# Nanobody substitutions at the Trp41 face of a YdhG-like domain

Trp41 is the most distinctive residue of the site examined here: a broad aromatic side chain in a loop of the target, a bacterial YdhG-like domain-containing protein. Around it lie the nonpolar N-terminal residues Met1, Val2 and Val4, a helix bearing Trp9 and Ser12, strands bearing Arg43, Tyr55, Thr58 and His89, and a loop running from Glu81 to Met87. The site therefore offers greasy patches, polar groups and charges of both signs. The binder was a nanobody, a single antibody domain that makes most of its contacts through three loops, CDR1, CDR2 and CDR3. Every structure and ranking below was computed; no experiment stands behind them.

Target sequence: MVEVNAGKWFDSVATDQQPIADRLRQLVFATVPCAVEEIKWSRPCYKVGGKLFCYLQTAKSHVTLGFQNGTSLDDPYGLLEGTGKDMRHTKIRSSAEINEVALLEQAAR

Starting nanobody sequence: EVQLVESGGGLVQPGGSLRLSCAASGFTEDINYYAWFRQAPGKEREFVAESLWKGVAYYGASVVGRFTMSRDDSKNTVYLQMNSLRAEDTAVYYCAADPDPDFDDFKLYWGQGTLVTVSS

In silico complex, binder last:
């Protein structure tokens, strides 16, 4: 199977969303240096120890940062949304302020 | 009521091309996720292509390099340009959509399908 690599995925993001997507990618690796990045279902997915812990997804007005075990995360600031059984996500609308480090640290454990 | 309506299927010779369309209606918000699937007689439904909102399209290995997915979000319409068609591309092609998917927890809406026949 020929797969779009992660570099191509990020280069192809809409211009108004590229700063957000790039900042989140950097944050994932800064927070979880051993994360493994791969594209699955048109989304960058991040694994530690072979297990998915977060992903990015583009939308019209934001970039989604999603968490595999989002219902298990301590979320005192109410950043998480979603209706899935285990997954939750937060919507990032600006690259100027991103406060998701604590969520990423928890999700990676 | 939500609807996805595929069109553009038909009979084509090997090496030929077809362009499929899928028009979405009845959604109350922008649609972030579209996909194409196909099902050949006697086989399981097979992933063909997918695209998130203005993101890179992702293709199944059997079609990569030959099919191109595109979308016109102003018309809630997605397209599949199929080039260099082969007999094994014969299938019913289905459009699917989810306005706001949670990664692996899809709530897919499905079209009724359009038949593509590639005959030698």

Residues are numbered sequentially along each chain as shown. Each mutant was compared with the parent, the best design up to that point.

## 1. L52G, K54G, Y58I and D104S

Three substitutions fell in CDR2 and one in CDR3. Leu52 and Lys54 became glycine, Tyr58 became isoleucine, and Asp104 became serine. The starting nanobody had no reliable predicted placement on the target, so the old residues had no contacts to describe.

The mutant ranked higher than the start and became the parent. In its model, Ile58 rested against the target's Val4 and Ser104 against Met87, while Gly52 and Gly54 only grazed Ser42 and Ser12. A nonpolar isoleucine plausibly suits Val4, but the four changes came together and none can be credited alone.

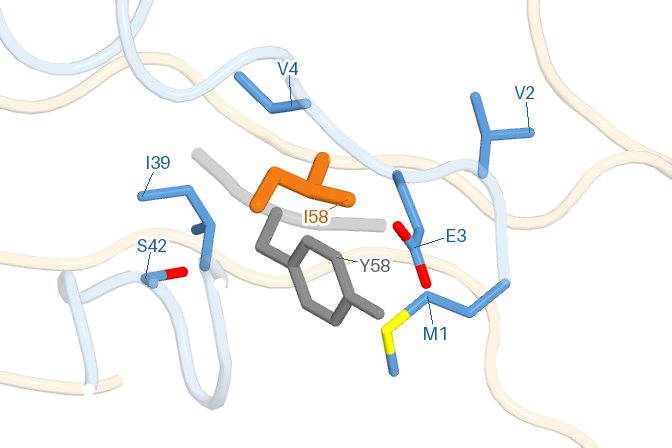
Close-up of Y58I, with the old side chain in gray, the new one in orange and the target's Met1, Val2, Glu3, Val4, Ile39 and Ser42 in blue. Here and below, any dashes link polar atoms that lie close in one sampled model; some don't hold up in repeat predictions, and the text doesn't count them.

## 2. G52H

Gly52, in CDR2, made only slight contact with the target's Ser42. The substitution put a histidine ring where there had been no side chain at all.

This mutant ranked far lower, and the parent kept its glycine. No dependable placement was predicted for it, so no new contacts can be listed. The likely problem was bulk: a ring needs room that glycine does not.

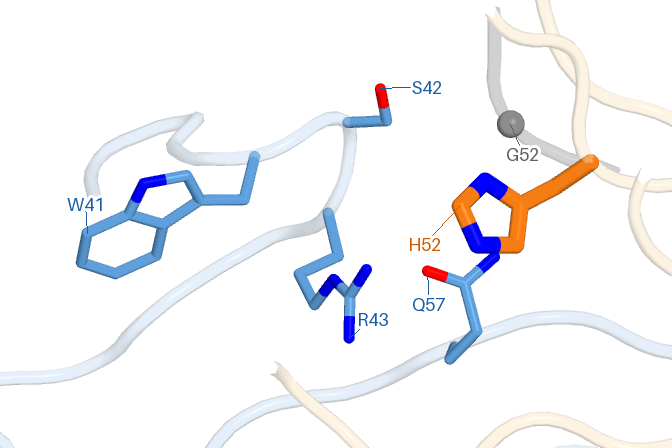
Close-up of G52H beside the target's Trp41, Ser42, Arg43 and Gln57.

## 3. W53K

Trp53, also in CDR2, lay against the target's Thr58, Ala59 and Lys60, and its backbone hydrogen-bonded to Thr58. Lysine replaced it.

The mutant came out behind in the prediction, and Trp53 stayed. The model gave no trustworthy pose from which to read the lysine's contacts. Loss of the wide aromatic surface is the probable cause, since lysine's slim, charged chain cannot cover the same area.

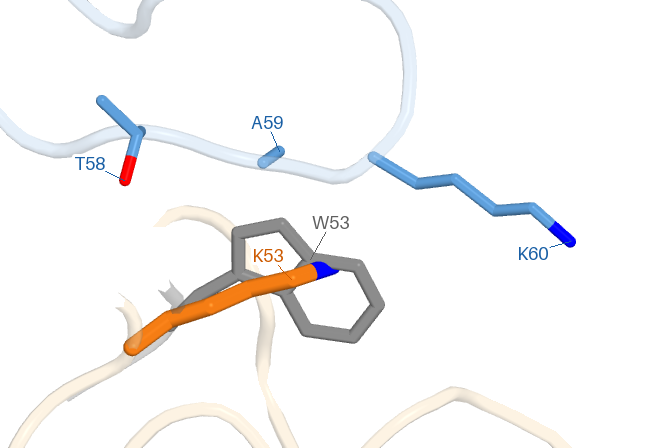
Close-up of W53K with the target's Thr58, Ala59 and Lys60.

## 4. G52Y, P101Q, D102A and F106L

This mutant combined one CDR2 substitution with three in CDR3. In the parent, Gly52 skimmed Ser42, and the backbone of Pro101 hydrogen-bonded to the target's Tyr55. The Asp102 side chain hydrogen-bonded to the backbone of Thr83 and to His89, and Phe106 sat against Trp41.

The combination ranked far lower and was dropped, again without a placement firm enough to show new contacts. Alanine has no side-chain group to replace the hydrogen bonds of Asp102, which may have contributed, but the share of each substitution cannot be separated.

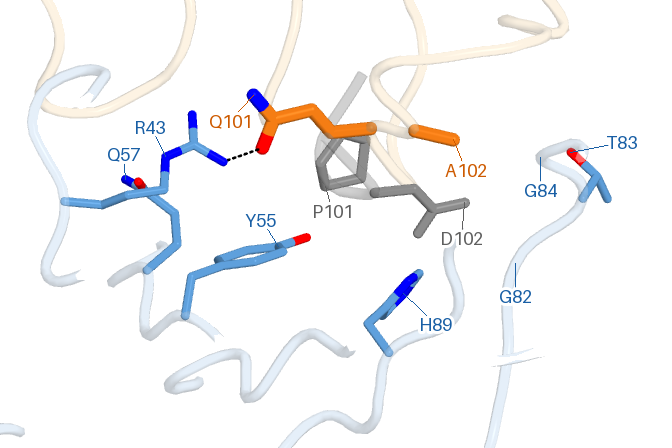
Close-up of P101Q and D102A with the target's Arg43, Tyr55, Gln57, Gly82, Thr83, Gly84 and His89.

## 5. S104E

Ser104, in CDR3, rested against the target's Met87. Glutamate is both longer and negatively charged.

In the prediction this mutant came out behind, so serine was retained. Where Glu104 would settle remained unclear. Its length is one plausible fault, as a small residue had fitted beside Met87.

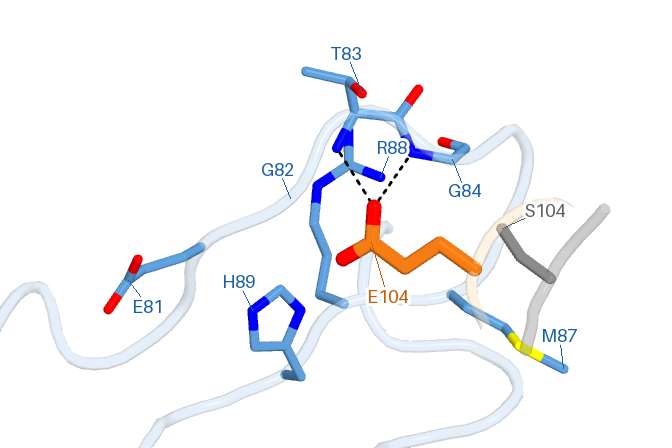
Close-up of S104E with the target's Glu81, Gly82, Thr83, Gly84, Met87, Arg88 and His89.

## 6. D30L

Asp30, in CDR1, lay at the edge of the interface and only brushed the target's Lys60. Leucine removed its negative charge.

The mutant ranked lower, and Asp30 was kept. No well-supported pose emerged for Leu30. Losing an acid near a positively charged lysine may have cost something, although so slight a contact does not fully explain the result.

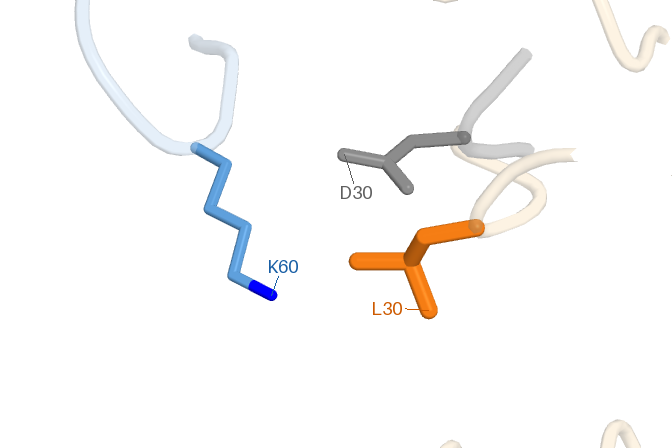
Close-up of D30L with the target's Lys60.

## 7. E50V, V56Y, Y59E and F103Q

Here three CDR2 residues and one CDR3 residue changed at once. The Glu50 side chain lay against Trp41 and hydrogen-bonded to both the backbone and the side chain of the target's Ser42. Val56 touched Val4, and Tyr59 paired backbone to backbone with Val2. Phe103 was the most buried of the four, surrounded by the target's Trp41, Arg43, Cys45, Leu52, Tyr55 and Met87.

The group came out behind the parent and was not carried forward. Its contacts could not be modelled with confidence. Polar glutamine seems a poor stand-in for phenylalanine in so largely nonpolar a setting, but with four changes that remains a suspicion.

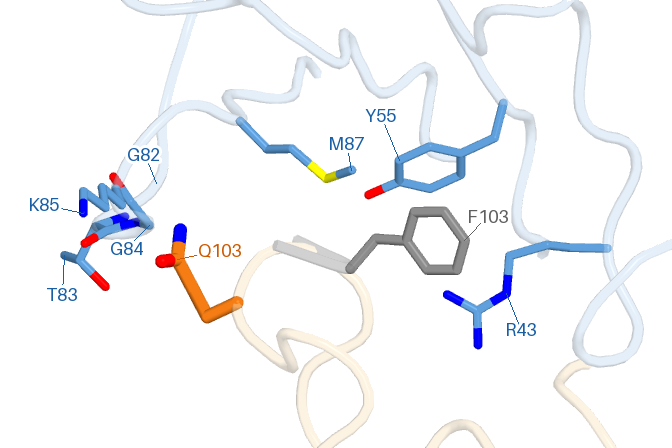
Close-up of F103Q, laid onto the parent's pose, with the target's Arg43, Tyr55, Gly82, Thr83, Gly84, Lys85 and Met87.

## 8. Y59K

This substitution tested Tyr59 alone. Its one listed contact was the backbone-to-backbone hydrogen bond with the target's Val2, and lysine has the same backbone groups.

Even so, the mutant ranked lower, and Tyr59 remained in the parent. No reliable new contacts were predicted. The contacts do not explain the loss, because the tyrosine side chain had no recorded partner on the target.

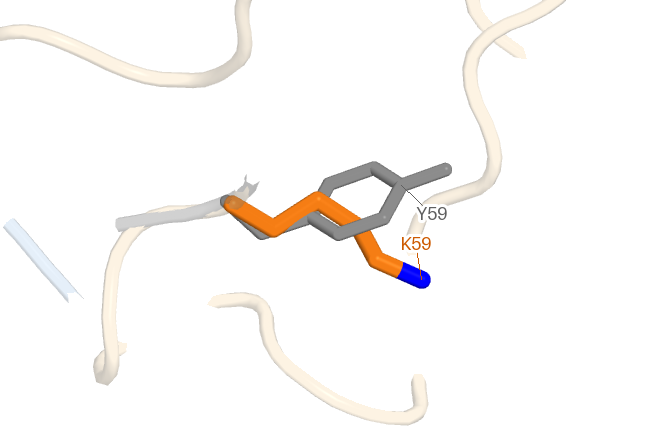
Close-up of Y59K, laid onto the parent's pose, with no target residue close enough to be drawn.

## 9. N32F

Asn32, in CDR1, sat against the target's Gln57, one polar side chain beside another. Phenylalanine is larger and nonpolar.

The mutant came out behind in the prediction, leaving Asn32 in place. The model could not position the new ring with any certainty. A likely reason is the mismatch between a greasy ring and a polar glutamine.

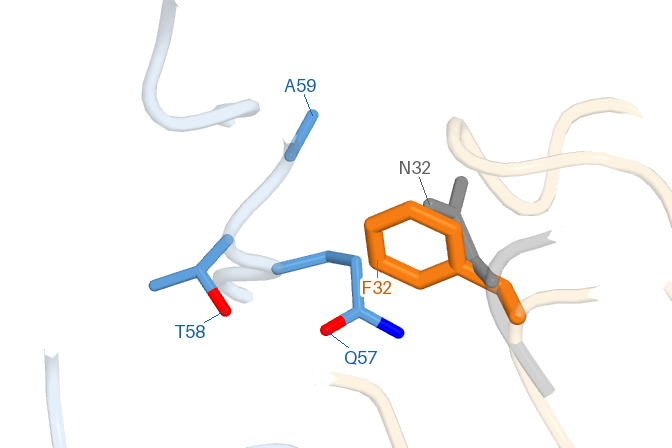
Close-up of N32F with the target's Gln57, Thr58 and Ala59.

## 10. W53I

Trp53 was replaced again, this time by a nonpolar residue. The parent's tryptophan still covered Thr58, Ala59 and Lys60, with its backbone hydrogen-bonded to Thr58.

Isoleucine also ranked lower than tryptophan, and the parent was unchanged. No firm placement was obtained. As with lysine, the missing aromatic surface is the simplest explanation; being nonpolar was apparently not enough.

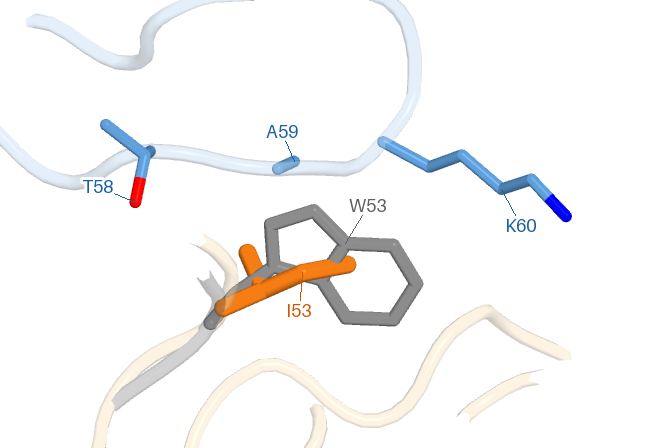
Close-up of W53I with the target's Thr58, Ala59 and Lys60.

## 11. D102L

This mutant changed Asp102 alone. Its side chain hydrogen-bonded to the backbone of the target's Thr83 and to His89. Leucine is of similar size but nonpolar.

The mutant ranked far lower, and Asp102 was kept. Its pose was too uncertain to yield contacts. Leucine's side chain cannot form hydrogen bonds, which probably accounts for much of the drop.

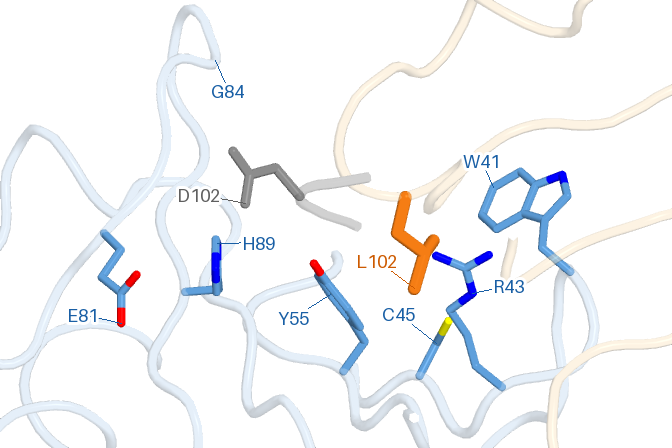
Close-up of D102L, laid onto the parent's pose, with the target's Trp41, Arg43, Cys45, Tyr55, Glu81, Gly84 and His89.

## 12. G55V

Gly55, near the tip of CDR2, came close only to the target's Ser12, and lightly. Valine added a small, branched nonpolar side chain.

The mutant ranked higher and became the new parent. Val55 nestled against Trp9 and Val13, a contact glycine had no side chain to make. Elsewhere, Asn32 gained a hydrogen bond to Gln57 and Asp102 gained bonds to His62 and Thr64, while Phe103 and Ser104 lost their contact with Met87. The new nonpolar contact is the likeliest source of the gain.

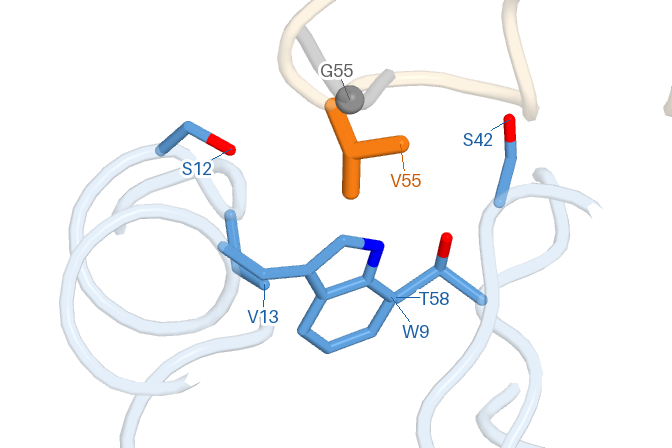
Close-up of G55V with the target's Trp9, Ser12, Val13, Ser42 and Thr58.

## 13. G54S and V55Q

Two neighbours in CDR2 changed together. Gly54 lightly met the target's Ser12, Val13 and Ala14, and Val55 lay against Trp9 and Val13.

The pair came out behind the parent, and neither substitution was kept. Ser54 made the same light contacts as glycine. Gln55 gained hydrogen bonds to Trp9 and Ser12 and stayed against Trp9, but lost Val13. Asn32 lost its hydrogen bonds to Gln57 and the backbone of Thr58, and the backbone of Val56 lost its bond to Ser12. Polar glutamine may suit this nonpolar spot less well than valine, though the two changes were not separated.

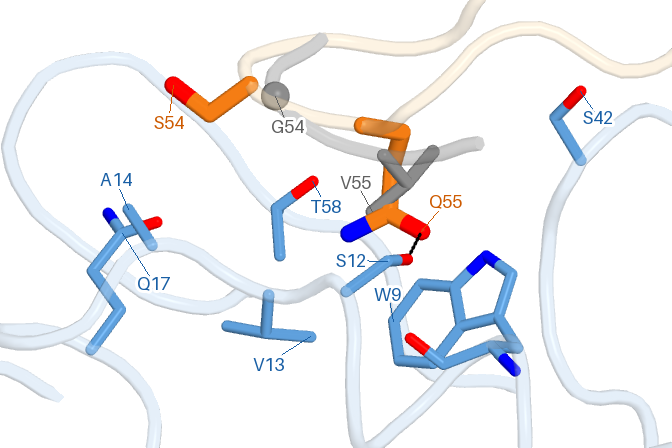
Close-up of V55Q and G54S with the target's Trp9, Ser12, Val13, Ala14, Gln17, Ser42 and Thr58.

## 14. D105N

Asp105, in CDR3, lay against the target's Gly84. Asparagine is nearly the same size but carries no charge.

The mutant ranked level with the parent, which was left as it was. Asn105 still met Gly84, only more lightly. With shape almost unchanged and no charged partner listed, a neutral result is unsurprising.

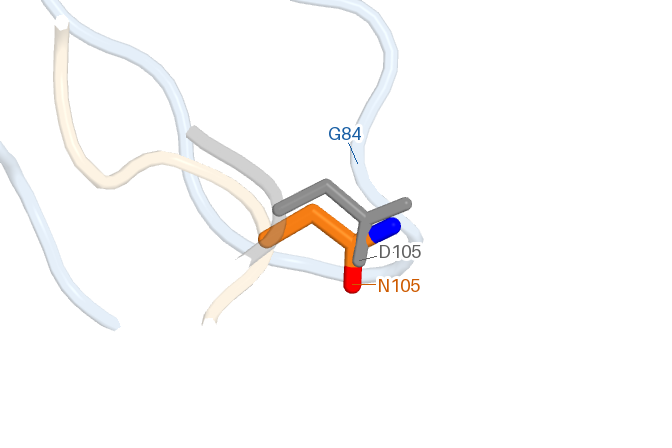
Close-up of D105N with the target's Gly84.

## 15. Y33P, G52F, I58Y and F106R

These four substitutions spanned all three CDRs. Tyr33 lay against the target's Trp41 and Ser42, and Gly52 touched Ser42 faintly. Ile58 sat on Met1 and Val4, and Phe106 on Trp41. I58Y restored the starting residue at that position.

The mutant ranked far lower, so all four parent residues stayed. No convincing placement was predicted. Three nonpolar or aromatic contacts were disturbed at once, and a bulky ring again replaced Gly52; which change mattered most cannot be told.

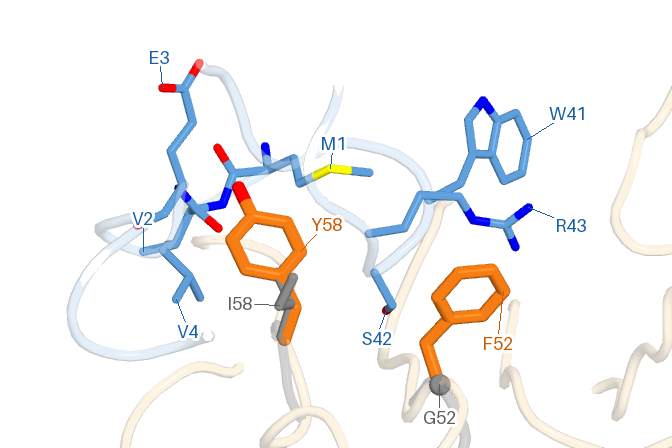
Close-up of I58Y and G52F, laid onto the parent's pose, with the target's Met1, Val2, Glu3, Val4, Trp41, Ser42 and Arg43.

## 16. E50D and S104D

Glu50 lay against Trp41 and hydrogen-bonded through its side chain to the backbone and side chain of Ser42. Ser104 had only light contacts, among them Tyr55, Thr83, Met87 and His89. The mutant shortened the first acid and returned position 104 to the aspartate of the start.

It came out ahead in the prediction, and both substitutions entered the parent. Asp50 now only skimmed Trp41 and Ser42, whereas Asp104 hydrogen-bonded to His89; Val64 lost its contact with Val2. The new bond to His89 probably helped, since serine had not made it, but the pair was never split.

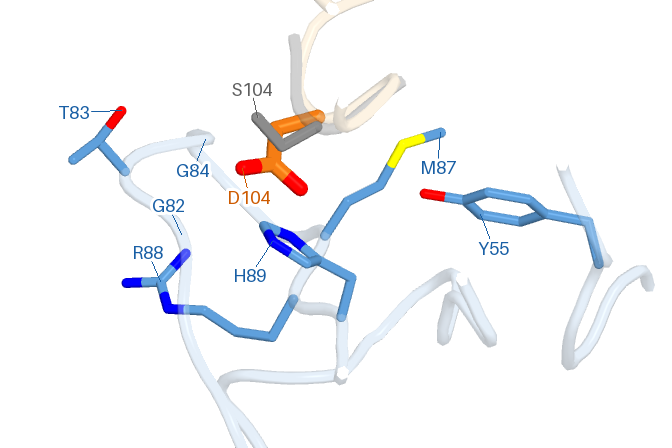
Close-up of S104D with the target's Tyr55, Gly82, Thr83, Gly84, Met87, Arg88 and His89.

## 17. D105N

The substitution at Asp105 was repeated in the new parent, where Asp104 was its neighbour. Asp105 lay against Gly84, and its side chain hydrogen-bonded to the backbone of Lys85.

This time the mutant ranked higher and became the parent. Asn105 kept only light contact with Thr83, Gly84 and Lys85. Elsewhere, Phe47 reached Trp41, Asp50 hydrogen-bonded to Ser42 and Pro101 met His89, while the backbone of Gly52 lost its bond to Ser42. Removing one of two adjacent negative charges may have helped, which would also fit the neutral result beside Ser104.

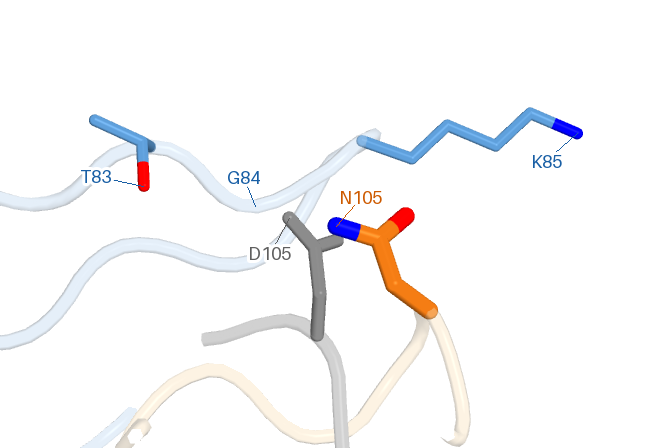
Close-up of D105N with the target's Thr83, Gly84 and Lys85.

## The best design

The last mutant was the best overall. It ranked far higher than the start, with a confidently predicted interface. It differs from the start by E50D, L52G, K54G, G55V, Y58I and D105N.

Final nanobody sequence: EVQLVESGGGLVQPGGSLRLSCAASGFTEDINYYAWFRQAPGKEREFVADSGWGVVAIYGASVVGRFTMSRDDSKNTVYLQMNSLRAEDTAVYYCAADPDPDFDNFKLYWGQGTLVTVSS

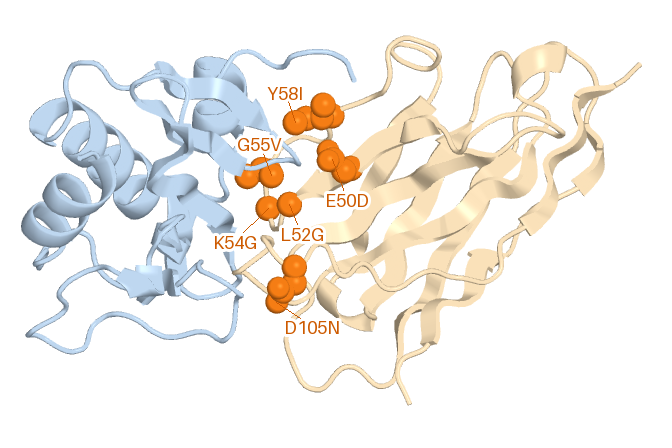
The whole final complex, with the target in pale blue, the binder in pale orange and the side chains that differ from the start as orange spheres.

## What this target wants from a binder

The predictions favor an acid at position 102 most clearly: in the final model Asp102 hydrogen-bonds to His89 and the backbone of Thr83 and Gly84, and leucine alone ranked far lower. They also favor tryptophan at 53, over Thr58 to Lys60, where both lysine and isoleucine lost ground. Position 52 should stay glycine; histidine alone was costly, and larger rings appeared only in groups that ranked far lower.

Near Trp9 and Val13, a small nonpolar side chain at 55 is preferred to glycine, and probably to glutamine. Isoleucine at 58 suits Val4 and aromatic residues at 33, 103 and 106 suit the Trp41 region, but these were tested only in combinations. Asn32, Asp30 and Tyr59 are best kept, the last without a clear reason.

At 104, a short acid can reach His89, whereas glutamate ranked lower in an earlier parent. Asp104 also sits near the target's Asp86, a like-charge contact that remains a possible weakness. A neutral asparagine at 105 is favored beside it. Overall, the things to avoid are bulk at 52, loss of the acid at 102 and loss of the aromatic surface at 53.